Student: A cysteine, the last residue of the chain shown, lies in the site where a 65-residue minibinder is modelled against a bacterial carbonic anhydrase.

The target sequence is: MRFCTVINCMDGRVQLPVIQYLQNRFNCEYVDVISEPGPNRILAEQTDSTLIASILSRLTISVDKHQSRQIAVVGHHDCAGNPVSKETQLEHLHKAVQFIARRYPEHTVIGLWVDENWRVEEVC

The starting binder is: QRVQELSVEELARLAEEFYRRHGEESEEMRDGAEMFAFYRRSRSPDLRRVLRRSLREQIAELLRQ

This is the structural model for those sequences.
């Protein structure tokens, strides 16, 4: 059985689109979900060290217990936890991917954008 | 300024040479080199535009020193 991991927004509109994208993209049967409101902002801004440590702890469980080697971080249209322009969300997203990739240098880390039609684009 | 006037292709050549020479000199420079790597591999026009703007700003700032 193959697992991958996603750090996704809690927004219900993006759950199935992102899971289905990743199952196909990584050829994985299961997707472990780490959920936050606006996780691209949280990981990019680095202002809440306790929350960041919690995210990383859950990611480490997925990596260590399920042997996940493929990780995605998500930003999306109309995000209540990150209510800024798409350009700003993409700045957050690339920084978030950078942060995760540095801590998991032997893993694949990608950034996903979910648009206003709830379609998934792999942007980095 | 002159960096702001560079074409996309000229900026890419300058960034490649600049980060080849300076990319390991500091955490800030390593961050910039990694950002340039993201720029090169991304197929997203929106992300490329965002990263290109950030690259121009970093290179311009460091060349003033």

How do they meet?

Tutor: All the structures and binding outcomes here are computational estimates, and none has been measured. Your cysteine is the target's C124, which lies in a strand with V123. Beside them is a helical surface running from K86 to R102. The binder faces this site with its second and third helices and the loop between them. We compare each variant with the template, meaning the best design so far.

Student: Does L47R, in the binder's third helix, impair binding?

Tutor: Yes, predicted binding is severely impaired. L47 rests against the target's L90, V123 and C124, and with arginine there the binder cannot be placed reliably. The likely cause is a charge pushed into a nonpolar patch.

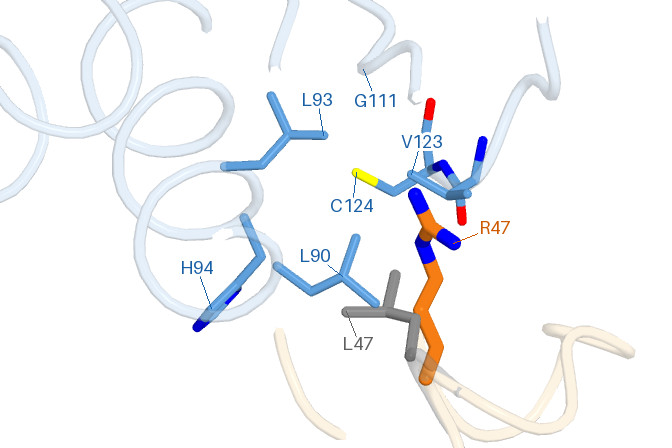
L47R overlaid on the template's pose, with the old side chain gray, the new one orange, and target residues L90, L93, H94, G111, V123 and C124 blue. These views use one predicted model apiece and draw its polar contacts as dashes; the text goes by what most predictions agree on, which may be fewer bonds.

Student: Does L47F reduce how well the binder holds on?

Tutor: No, the predicted hold becomes much firmer. Phenylalanine keeps the contacts with the target's V123 and C124, and meets H94 where leucine meets L90. Its broad ring probably fills the space between strand and helix better. This variant becomes the template.

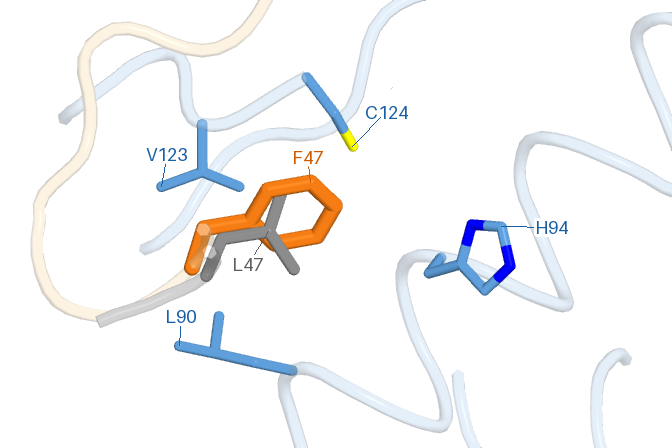
L47F with target residues L90, H94, V123 and C124.

Student: Is V50K, a turn further along that helix, worth pursuing for binding?

Tutor: No, it is predicted to bind far worse. V50 nestles among the target's E87, L90 and E91, while the lysine variant has no dependable placement. The glutamates might seem to invite a positive charge, but the spot appears to need a compact, nonpolar side chain.

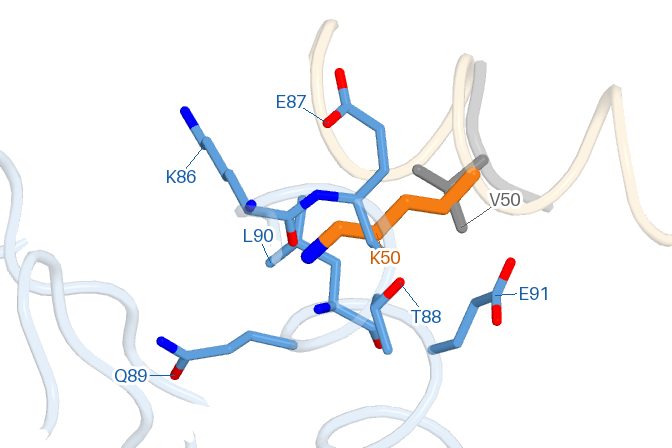
V50K overlaid on the template's pose, with target residues K86, E87, T88, Q89, L90 and E91.

Student: Up, down or flat: how does D46K affect binding?

Tutor: Sharply down, in the prediction. D46, early in the third helix, lies against the target's K86 and forms a salt bridge with it. With lysine, no convincing complex emerges, plausibly because attraction turns into repulsion.

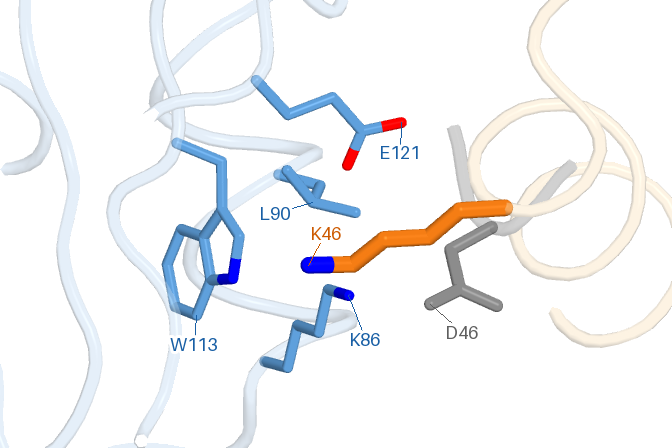
D46K overlaid on the template's pose, with target residues K86, L90, W113 and E121.

Student: Does S54H bring stronger binding than the template's?

Tutor: No, computed binding weakens greatly. S54, in the third helix, has no consistent contact with the target, and histidine only grazes the target's E91. So small a change in contacts does not explain so large a loss.

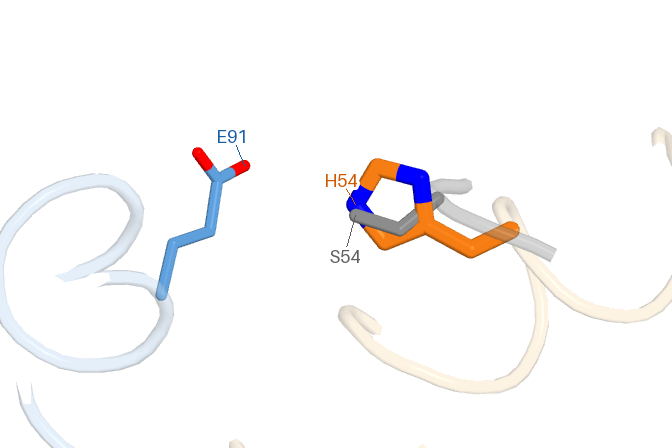
S54H with target residue E91.

Student: With F47V, is binding tightened or loosened?

Tutor: Greatly loosened, by the look of the prediction. F47 spans the target's H94, V123 and C124, whereas valine leaves the binder's position uncertain. Being nonpolar is apparently not enough here, and valine is probably too short to reach across the patch.

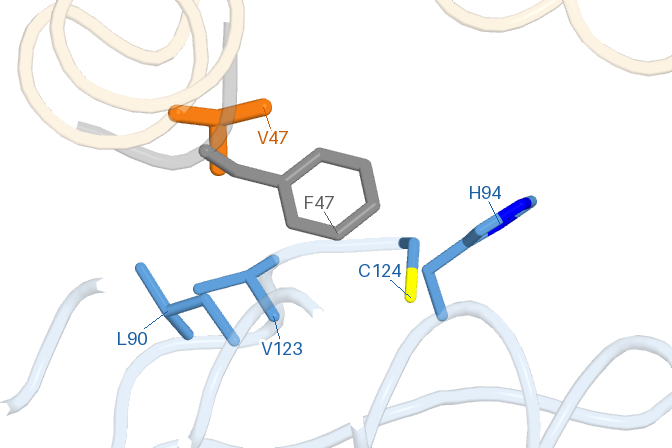
F47V overlaid on the template's pose, with target residues L90, H94, V123 and C124.

Student: Does D46H impair binding?

Tutor: Yes, modelled binding is badly impaired. The template pairs D46 with the target's K86, and this variant finds no trustworthy fit. Histidine is mostly neutral, which suggests that losing the negative charge is costly even without reversing it.

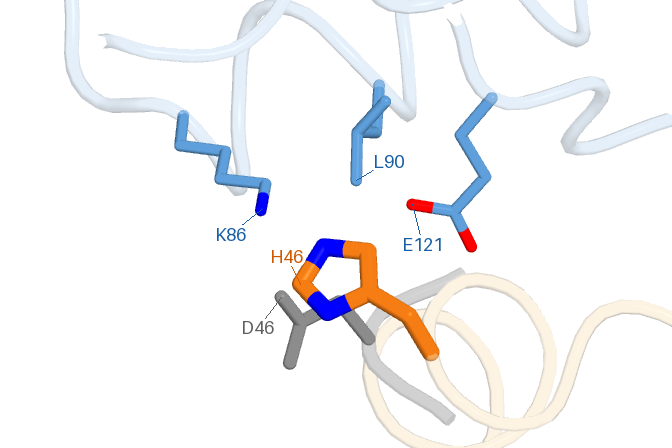
D46H with target residues K86, L90 and E121.

Student: Does S54L reduce the binder's hold?

Tutor: No, the hold is predicted to become firmer. Where serine has no lasting partner, leucine settles against the target's E91, presumably along the nonpolar stem of that glutamate. Given the histidine result, shape and chemistry seem to matter more than added bulk. S54L joins L47F in the template.

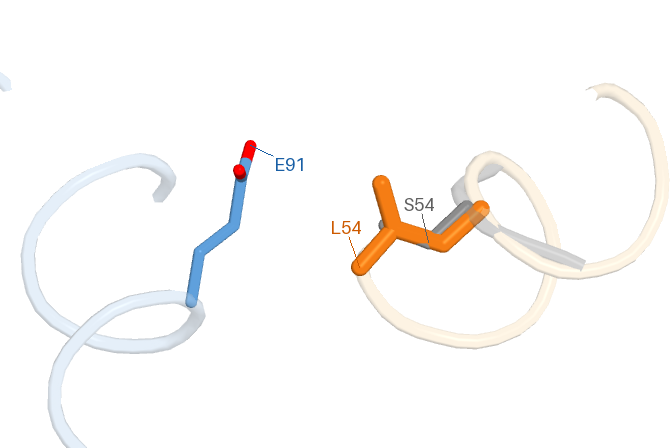
S54L with target residue E91.

Student: Is R41K, in the second helix, worth pursuing?

Tutor: Not for binding, which is predicted to be about the same. Neither arginine nor lysine engages the target steadily from here, and the mutation preserves the charge. The template keeps R41.

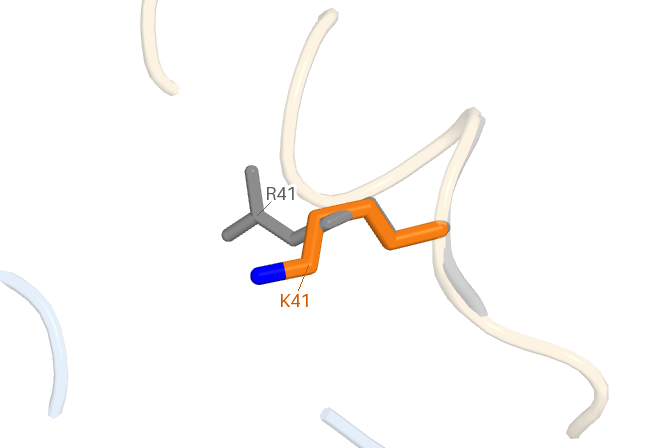
R41K, with no target residue near enough to be drawn.

Student: Up, down or flat for D46Y?

Tutor: Far down, as computed. In place of a complex with D46 bridged to the target's K86, there is no reliable arrangement. An aromatic ring can lie along a lysine, but that seems a poor substitute for a small, negatively charged partner.

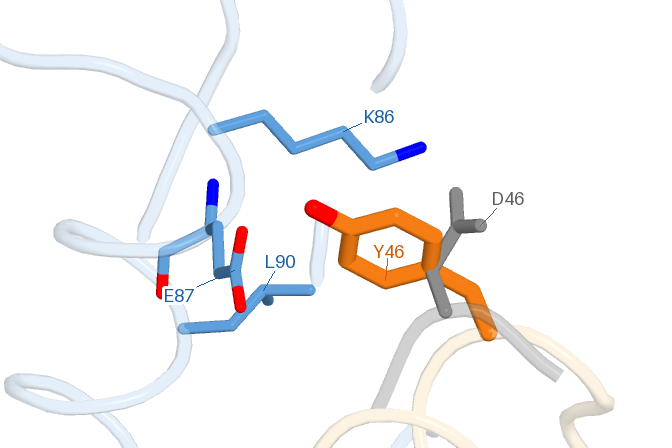
D46Y with target residues K86, E87 and L90.

Student: Does D31A, in the second helix, give stronger binding than the template?

Tutor: No, predicted binding weakens. D31 forms a salt bridge with the target's R102. Alanine gives that up, though its backbone hydrogen-bonds to the target's Q98. The binder's R30 also comes close to R102, so both lost attraction and added repulsion may contribute.

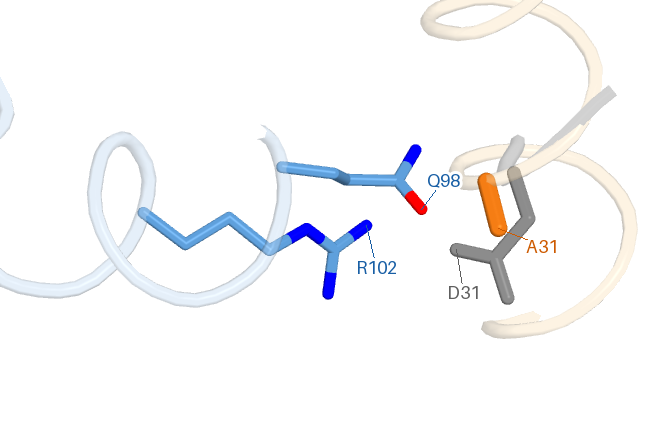
D31A with target residues Q98 and R102.

Student: With D31E, is binding tightened or loosened?

Tutor: Loosened, going by the prediction. Glutamate retains the salt bridge to the target's R102 and adds a hydrogen bond to Q98, yet the binder's R30 again approaches R102. Those like charges may offset the new bond, but the contacts do not settle the matter. D31 stays.

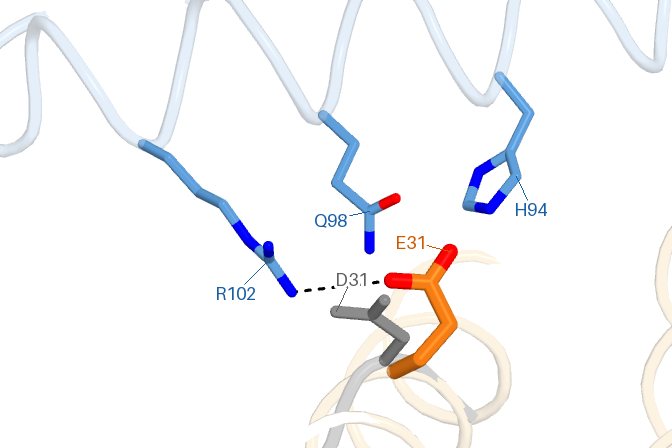
D31E with target residues H94, Q98 and R102.

Student: Does F38M, also in the second helix, impair binding?

Tutor: No, it improves predicted binding. Methionine keeps phenylalanine's contacts with the target's H94, V97 and Q98, and reaches C124 as well. Elsewhere, the binder's D31 now leans on the target's Q98, and its F47 on the target's L90. A flexible nonpolar chain may let the surfaces settle together more closely than a rigid ring does. The template is now F38M/L47F/S54L.

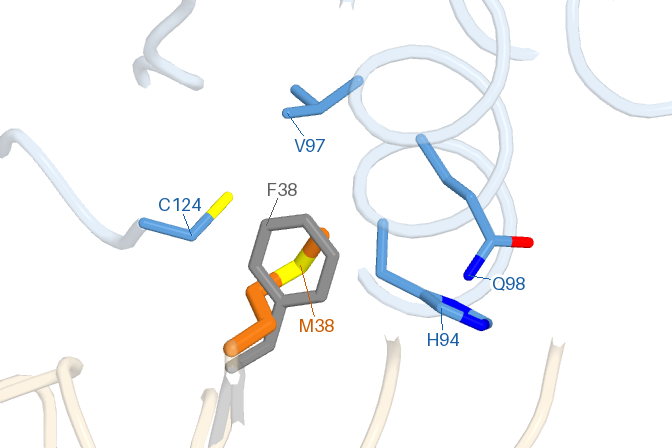
F38M with target residues H94, V97, Q98 and C124.

Student: Does L54Q reduce how well this template holds on?

Tutor: Yes, the modelled hold is reduced. Glutamine still lies against the target's E91 and adds a hydrogen bond to H94, while the binder's D31 loses its packing against the target's Q98. The new bond may not repay the cost of drawing a polar amide out of water. L54 stays.

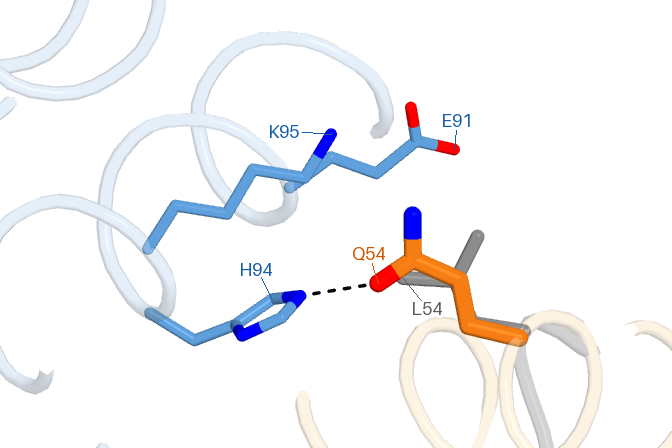
L54Q with target residues E91, H94 and K95.

Student: Is E34D worth pursuing for binding?

Tutor: Not for binding, as the prediction is essentially unchanged. From the second helix, E34 touches the target's Q98, hydrogen-bonds to it and forms a salt bridge with R102. The shorter aspartate loses only the hydrogen bond, which therefore looks dispensable. The template keeps E34.

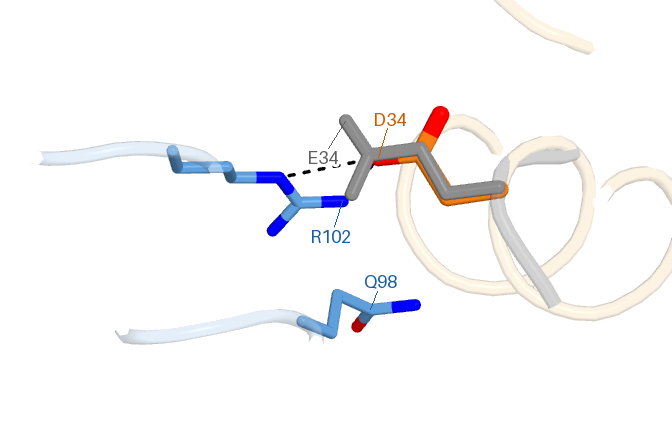
E34D with target residues Q98 and R102.

Student: Up, down or flat: what does D31E do now that the template has M38?

Tutor: Flat, according to the prediction. Like aspartate, glutamate rests against the target's Q98 and makes a backbone hydrogen bond to it. The salt bridge to the target's R102 disappears, and the binder's R30 draws near that arginine. The contacts do not explain why this is tolerated, but a mutation's effect evidently can depend on its template. D31 is retained.

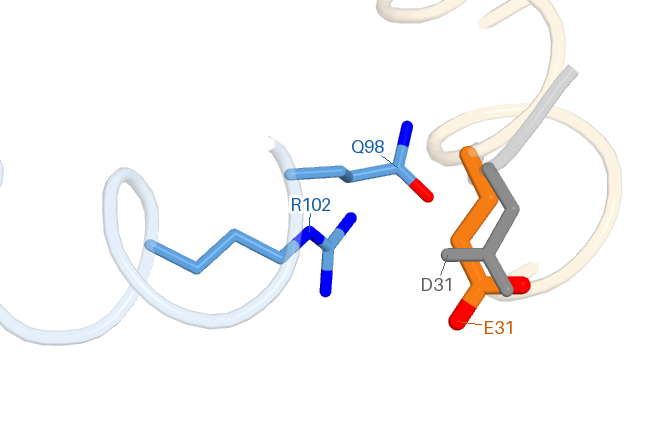
D31E with target residues Q98 and R102.

Student: Does D31Y bring stronger binding than the template's?

Tutor: No, expected binding roughly matches it. Tyrosine preserves the backbone hydrogen bond to the target's Q98 and lies against R102 in place of the salt bridge, while the binder's E34 stops packing against Q98. Contact between the ring and the arginine may make up for the lost charge pair. The template is unchanged.

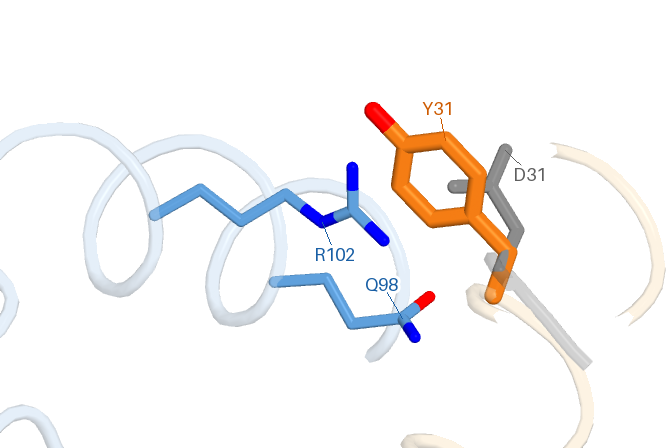
D31Y with target residues Q98 and R102.

Student: Which design ranks best overall?

Tutor: F38M/L47F/S54L, which has a confidently modelled interface and is predicted to bind far better than the start.

Its sequence is: QRVQELSVEELARLAEEFYRRHGEESEEMRDGAEMFAMYRRSRSPDFRRVLRRLLREQIAELLRQ

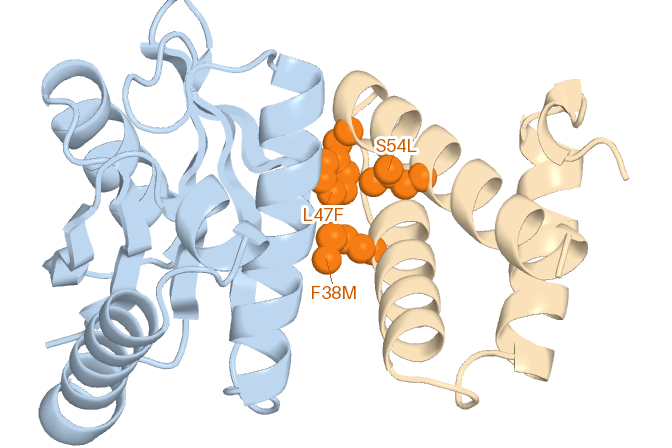
The whole final complex, with the target pale blue, the binder pale orange and the side chains of F38M/L47F/S54L as orange spheres.

Student: What does this target want from a binder?

Tutor: The predictions favor a nonpolar core over the target's L90, H94, V97, V123 and C124. On the binder, that means a large aromatic at 47 and a flexible methionine at 38, with compact valine at 50 and leucine at 54 against the target's E91. They disfavor arginine or valine at 47, lysine at 50, and histidine or glutamine at 54.

Around that core, they favor aspartate at binder position 46, facing the target's K86, where lysine, histidine and tyrosine all fare far worse. There is more freedom near the target's Q98 and R102. Either acid serves at binder position 34, and with M38 present, 31 accepts glutamate or tyrosine, though nothing tried there beats aspartate.

The modelled interface also has the binder's M35 and L51 against the target's H94, its R53 paired with E87 and E91, and its loop serines S42 and S44 hydrogen-bonded to the V123 backbone and to E121, respectively. No variant tests those positions, so their importance remains open.